# A nanobody against a Bacteroidota single-stranded DNA-binding protein

The nanobody covered a short helix, a neighbouring strand and the adjoining loops of a single-stranded DNA-binding protein from Bacteroidota, a surface of aromatic rings bordered by lysines.

Target sequence: MNIIGRLTQDAQVRTVSNDKQVVNFSVATNDSYKNKQGERVEQTTYFDCAYWLSAKVAKFLSKGTLVELSGRVSVRSWLGKDGEAHAGLNFHTSNIKFYGGGKDSKPADASPKAKDGKATNKGEDDDLPF

Starting nanobody: EVKLVESGGGLVQPGGSLRLSCAASGGIYTIDLMGWYRQTPGKQRDLVADINNGGSFEYGDSVKGRFTISRDNTKNTVYLQMNSLKPEDTAVYYCARLILPVGKGPDAIKDYWGQGTQVTVSS

The two are predicted to dock like this:
Amino acid sequence: MNIIGRLTQDAQVRTVSNDKQVVNFSVATNDSYKNKQGERVEQTTYFDCAYWLSAKVAKFLSKGTLVELSGRVSVRSWLGKDGEAHAGLNFHTSNIKFYGGGKDSKPADASPKAKDGKATNKGEDDDLPF
Amino acid sequence: EVKLVESGGGLVQPGGSLRLSCAASGGIYTIDLMGWYRQTPGKQRDLVADINNGGSFEYGDSVKGRFTISRDNTKNTVYLQMNSLKPEDTAVYYCARLILPVGKGPDAIKDYWGQGTQVTVSS
Repeated sequence: MNIIGRLTQDAQVRTVSNDKQVVNFSVATNDSYKNKQGERVEQTTYFDCAYWLSAKVAKFLSKGTLVELSGRVSVRSWLGKDGEAHAGLNFHTSNIKFYGGGKDSKPADASPKAKDGKATNKGEDDDLPF
Repeated sequence: EVKLVESGGGLVQPGGSLRLSCAASGGIYTIDLMGWYRQTPGKQRDLVADINNGGSFEYGDSVKGRFTISRDNTKNTVYLQMNSLKPEDTAVYYCARLILPVGKGPDAIKDYWGQGTQVTVSS
């Protein structure tokens, strides 16, 4: 499964045992579709990602960095103290492709959906690929 | 080919100042991080400071507040101003540049290193 999105925060490197390291980061994915009225509707989905193959990549995983991730998704769910159901998406990352941005850099478009000033969204299916 | 030319090292008394510079050949890349690492014999290289081509920076804990990194993208050059130098700052300082072509993964990271410049803080 592949996802494309931007980091919401700088990645964290954690040492788990005997010098094994994991790179943890959160990726926001954006999707859009037209509703029956022709209006653009946007959806943001967050993935809690882990990458185990190299801690060196953390230098390129700063807030706002655009990445394409390949890997496996899983869902965790729980009940909050208020009795409401909560869910989170975990992404076990096997491959990363880097497209830039991050580290307070002003990406070429800090709001890529606003480039034309009108229709800021693509007509895409909003279903999760799980 | 990317080459890194370092200058500005030397011998200085405690409390003194030095300014390192590192000029990089080649163009500026979208994913382009430059900075300095330092190494004493028998130890790993430690991050001193880095800065990307957008001006975002990071410092090692032991130098925060004393060192300042800056970058001039028109000259493809980074500078490290080192103030309030201490004997523990004595090390070989290596300029580093990490670049990654757009749309590539971690195996395409290219790291380039200078030859190193000696900084010695001694009375």

Binder I31 and L100 lay against target F60 and F98, while the backbone of binder G103 and K104 hydrogen-bonded to that of F98. On the helix, target K59 formed salt bridges with binder D50 and E58, and target K56 with binder D111. None of these nanobodies was made or assayed; all structures and outcomes were computed.

## Round 1: position 56

Changing S to K at position 56, in CDR2, was predicted to impair binding. The serine had grazed target K103 and D104. Repulsion from K103 was a possible cause, but the variant could not be placed reliably.

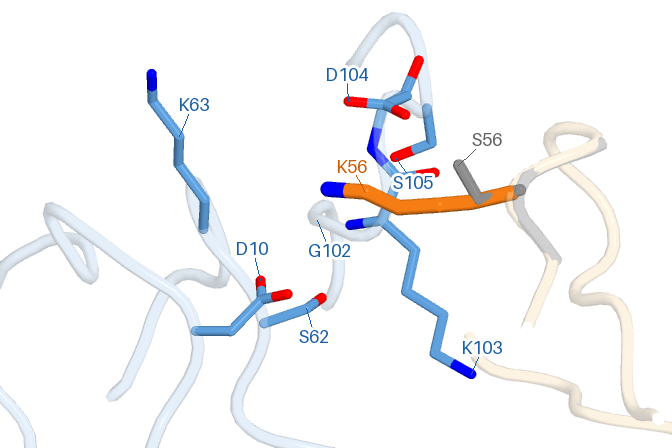
S to K at position 56 near target D10, K103 and D104, overlaid on the parent's pose, with the old side chain gray, the new orange and the target blue. In every panel, a dashed line is a polar contact in that particular model; some don't hold up in repeat predictions, and the text doesn't count them.

## Round 2: position 98

With L to D at position 98, in CDR3, predicted affinity decreased. The leucine had rested on target F60, and the aspartate variant had no dependable pose. A carboxylate probably made a poor partner for that nonpolar ring.

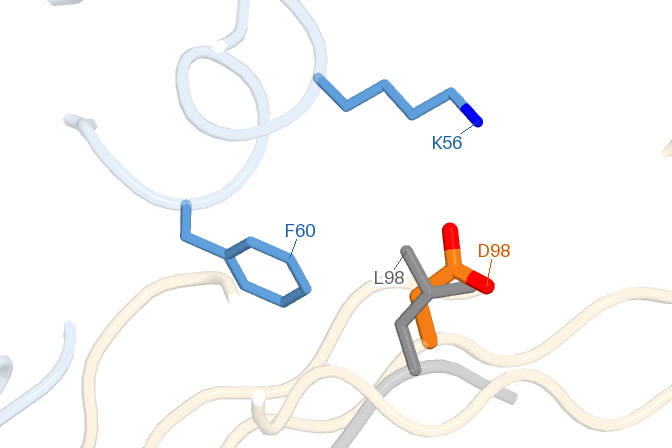
L to D at position 98, beside target K56 and F60.

## Round 3: position 33

The substitution of L to V at position 33, in CDR1, scored above the start and became the parent sequence. Leucine had packed against target K59, whereas valine met both K59 and F60. The pose shifted, and binder N52 gained a hydrogen bond to the K59 backbone, suggesting that the shorter side chain let the helix settle closer.

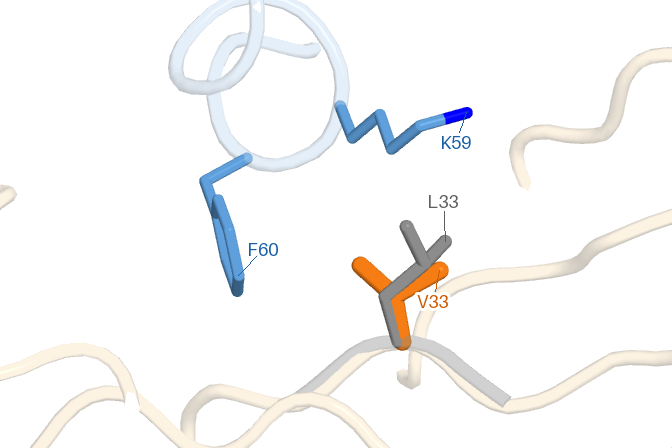
L to V at position 33 with target K59 and F60, the old binder overlaid on the new pose.

## Round 4: positions 32 and 56

Together, D to K at position 32 (CDR1) and S to D at position 56 scored below the parent sequence. Either residue at 32 only brushed target F60. Binder S56 had by now formed a hydrogen bond to target D10; aspartate bridged to target K103 but set a like charge beside D10.

In the shifted pose, binder N52 traded its hydrogen bond for packing on target K59, binder N53 engaged K59 and F60, and binder L98 left target K56. Repulsion may have contributed, though neither substitution was isolated.

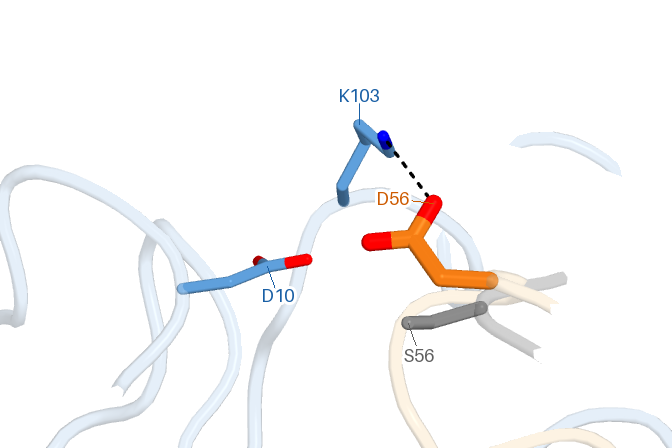
S to D at position 56 with target D10 and K103, the old binder overlaid on the new pose.

## Round 5: position 102

Predicted affinity was about unchanged by V to L at position 102, in CDR3, and valine stayed. Despite a shift in pose, both residues leaned on target Y99, so the extra carbon apparently added little.

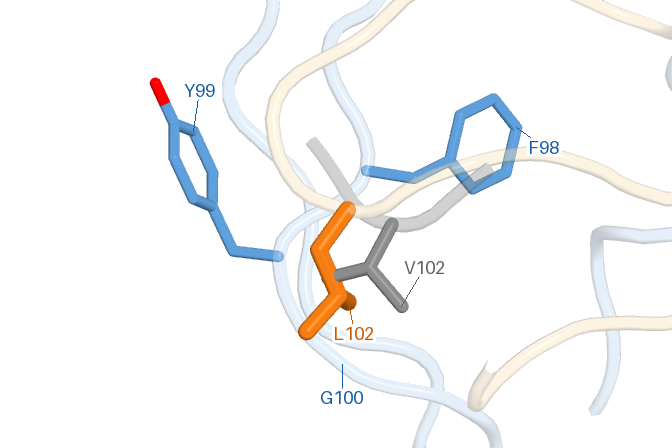
V to L at position 102, beside target F98, Y99 and G100.

## Round 6: position 103

Changing G to D at position 103, in CDR3, was predicted to impair binding severely. Glycine had paired backbone to backbone with target F98, and the variant found no convincing placement. There may have been too little room for a charged side chain so near the strand.

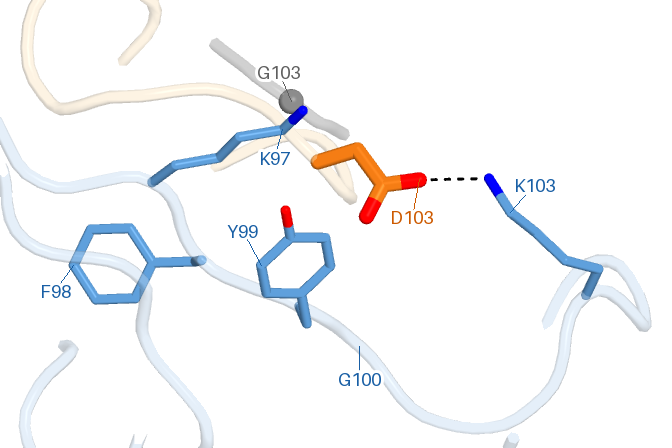
G to D at position 103, near target K97, F98 and Y99.

## Round 7: positions 55 and 103

Predicted affinity decreased with G to E at position 55 (CDR2) plus G to S at position 103. The pose moved, but serine kept the backbone bond to target F98 and added packing on Y99. Position 55, previously without a steady partner, skimmed target S62 and K103. These contacts did not explain the loss, and either substitution could have caused it.

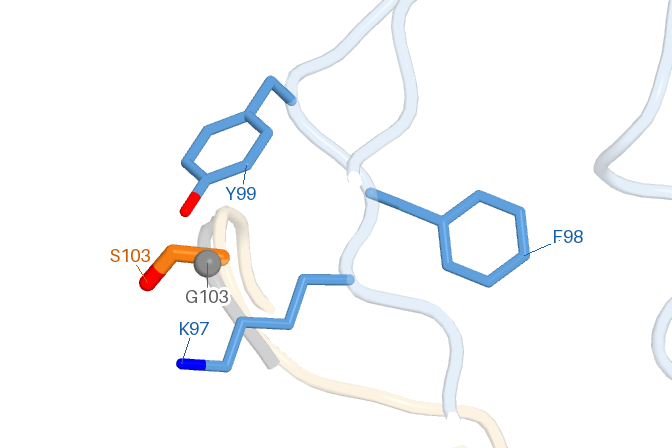
G to S at position 103, near target K97, F98 and Y99.

## Round 8: positions 31 and 56

A variant combining I to L at position 31 (CDR1) with S to V at position 56 scored below the parent sequence. In a shifted pose, leucine retained the packing on target F60, F98 and G100, while valine lacked the hydroxyl that had bonded to target D10. That lost bond was a plausible cause, but so was the altered shape at 31.

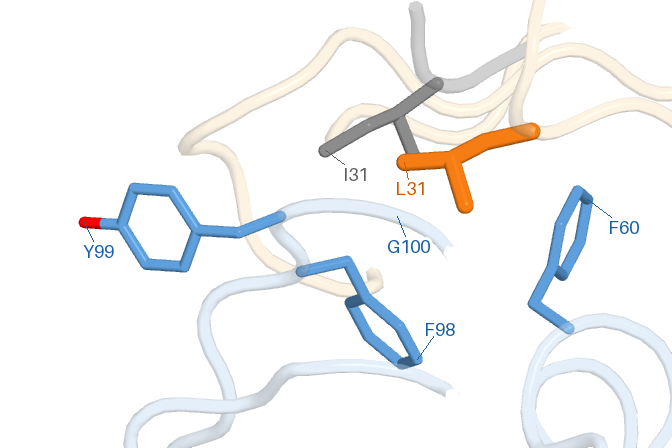
I to L at position 31, among target F60, F98, Y99 and G100.

## Round 9: position 50

After D to G at position 50, in CDR2, predicted affinity decreased sharply. The carboxylate that bridged to target K59 was gone, and no reliable pose emerged. Binder E58 apparently could not compensate, although glycine may also have loosened the nanobody locally.

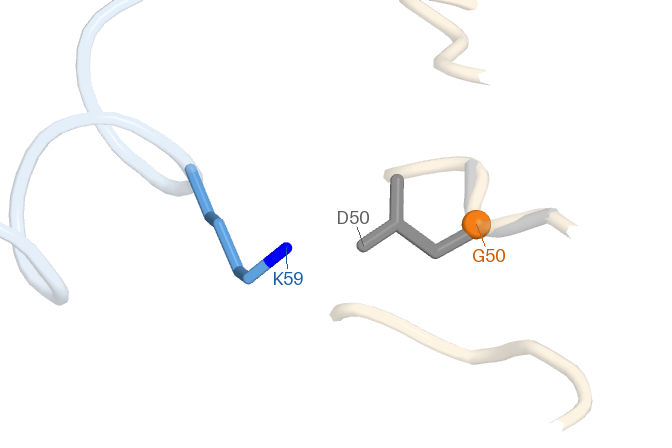
D to G at position 50 with target K59, overlaid on the parent's pose.

## Round 10: positions 54 and 57

Two CDR2 substitutions, G to A at position 54 and F to I at position 57, were together predicted to improve binding, and both entered the parent sequence. Glycine had lightly touched target K103 and D104; after a shift in pose, alanine also grazed target S62 and G101. Neither residue at 57 made steady contact. Such faint contacts left the source of the gain unclear.

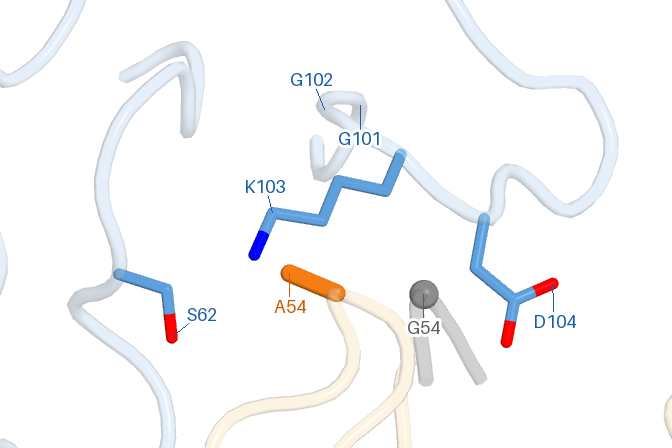
G to A at position 54, near target S62, G101, K103 and D104.

## Round 11: position 98

The CDR3 substitution of L to H at position 98 scored below the parent sequence. Leucine had been lying along target K56, whereas histidine scarcely reached F60. As the pose moved, binder D50 gained packing on target K59 and binder P106 lost it on target F98. Taken with the aspartate result, this suggested a preference for a nonpolar residue.

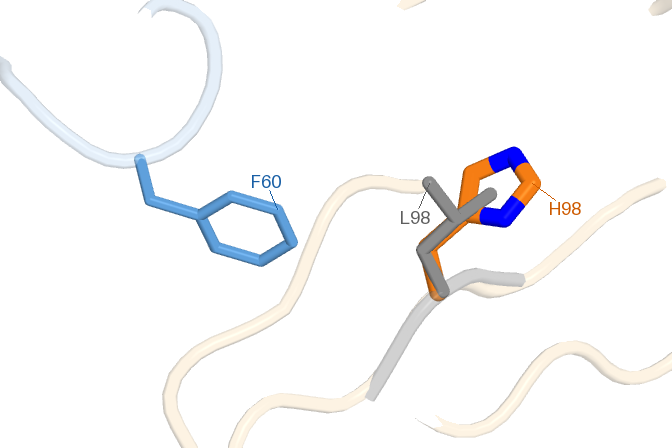
L to H at position 98 with target F60, the old binder overlaid on the new pose.

## Round 12: position 105

Changing G to A at position 105, in CDR3, was predicted to impair binding. Its glancing contacts moved from target I96 and F98 to N95 and I96. Binder P106 gained packing on I96, while binder I31 lost target Y99. The loop may have needed glycine's backbone freedom.

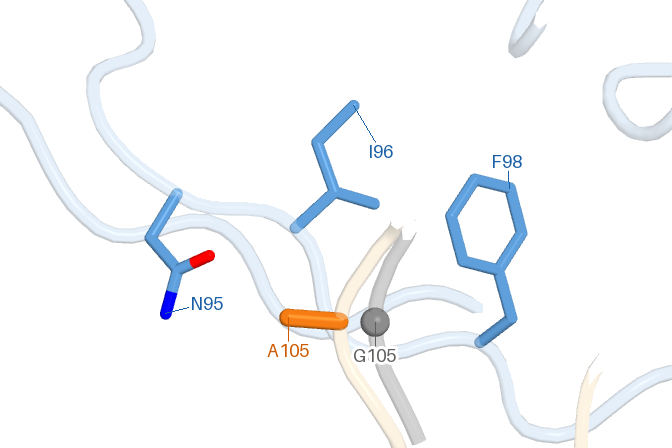
G to A at position 105, beside target N95, I96 and F98.

## Round 13: position 101

With P to I at position 101, in CDR3, the design scored far below the parent sequence. Proline had made only marginal contact with target F98, yet the variant had no trustworthy pose. The ring perhaps shaped the loop for its neighbours' contacts.

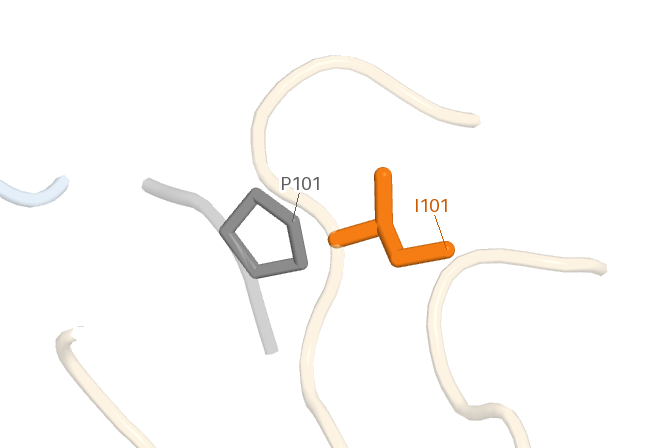
P to I at position 101, with no target residue close enough to draw.

## Round 14: position 31

Predicted affinity increased with I to F at position 31, in CDR1, which was carried forward. Phenylalanine kept isoleucine's packing on target F60, F98, Y99 and G100 and extended it to T65 and G101. The broader ring seemingly covered this patch well enough to offset binder P106 slipping off F98 in the new pose.

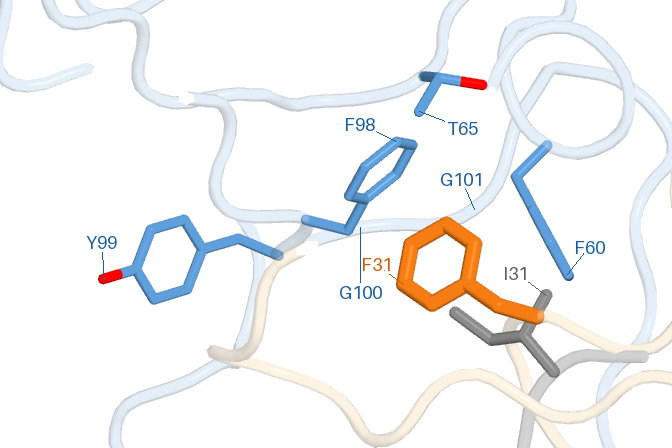
I to F at position 31 with target F60, T65 and F98 through G101, the old binder overlaid on the new pose.

## Round 15: position 52

The substitution of N to D at position 52, in CDR2, was predicted to impair binding. Asparagine had hydrogen-bonded to target S62 and the K59 backbone; aspartate held no steady contact. The pose shifted, and binder S56 also lost a bond to S62. The site probably needed the amide's hydrogen-bond donor.

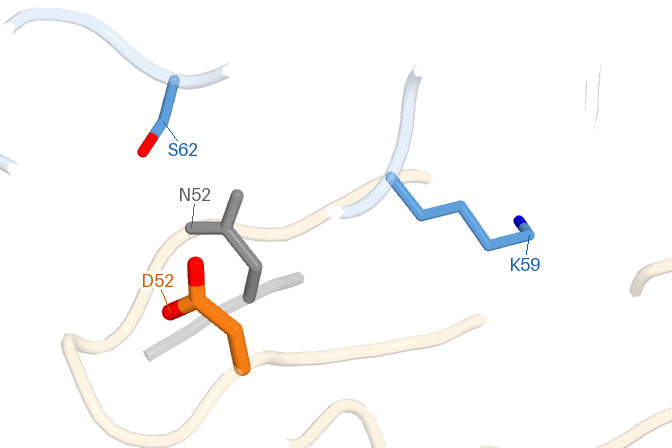
N to D at position 52, beside target K59 and S62.

## Round 16: position 53

A variant with N to Y at position 53, in CDR2, scored about level with the parent sequence and was not kept. Asparagine had just reached target S105. In a shifted pose, tyrosine packed against target F60 and hydrogen-bonded to its backbone and to T65, while binder L98 also met F60. Why these additions brought no gain was unclear.

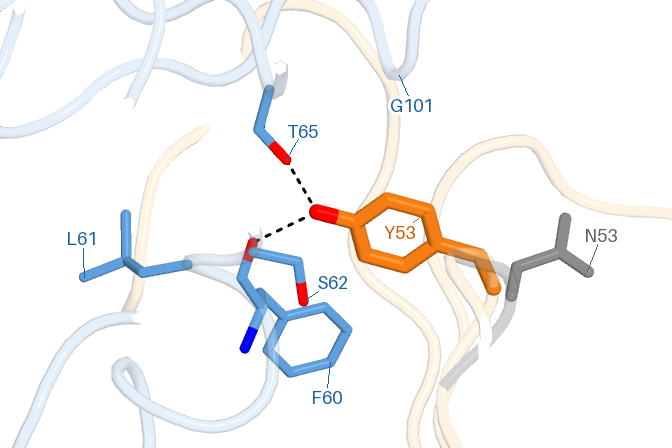
N to Y at position 53 with target F60, S62 and T65, the old binder overlaid on the new pose.

## Round 17: position 30

With T to K at position 30, in CDR1, predicted affinity decreased. Threonine had brushed target G100 and G101. Lysine packed against G100, but binder F31 lost its packing on target T65, possibly the more valuable contact.

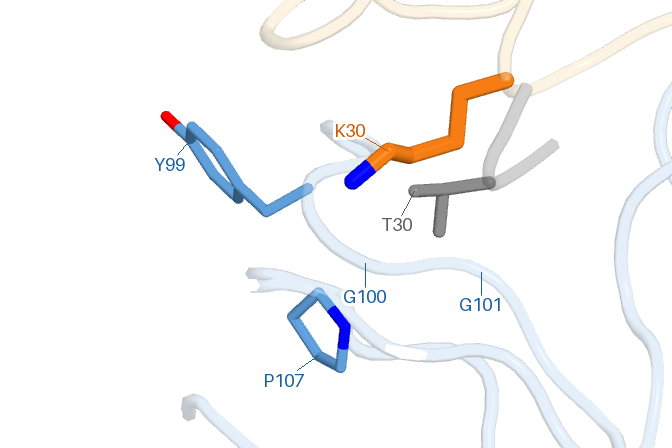
T to K at position 30, near target Y99, G100 and G101.

## The best design and what the target wants

The best design came from round 14 and carried I to F at position 31, L to V at position 33, G to A at position 54 and F to I at position 57. It scored far above the start, with a moderately confident predicted interface.

Final nanobody: EVKLVESGGGLVQPGGSLRLSCAASGGIYTFDVMGWYRQTPGKQRDLVADINNAGSIEYGDSVKGRFTISRDNTKNTVYLQMNSLKPEDTAVYYCARLILPVGKGPDAIKDYWGQGTQVTVSS

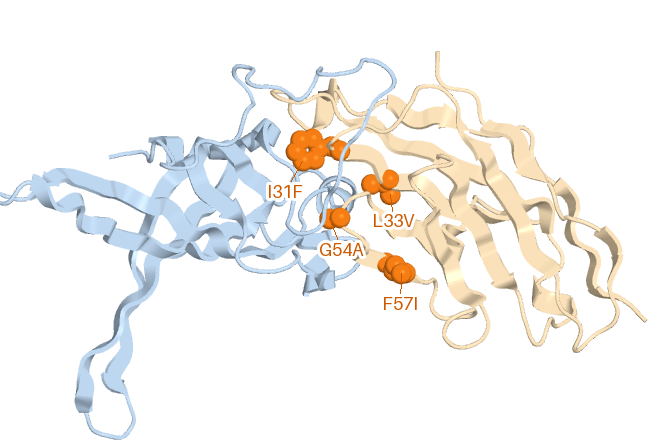
The final complex, with the target pale blue, the binder pale orange and side chains that differ from the start as orange spheres.

The predictions favored nonpolar cover over target F60, F98 and Y99, supplied by binder F31, a compact V33, and aliphatic L100, V102 and I109. Around this they favored binder acids D50, E58 and D111 facing the target's helix lysines, with binder L98 along target K56. Neutral hydrogen-bond donors, binder N52 and S56, suited the rim at target D10, S62 and the K59 backbone.

In CDR3, the predictions favored keeping P101, G103 and G105 around the backbone pairing with target F98. They disfavored polar residues at binder position 98, an acid at 52 and lysine at 30 or 56. The largest predicted losses came from replacing binder D50 with glycine, P101 with isoleucine or G103 with aspartate.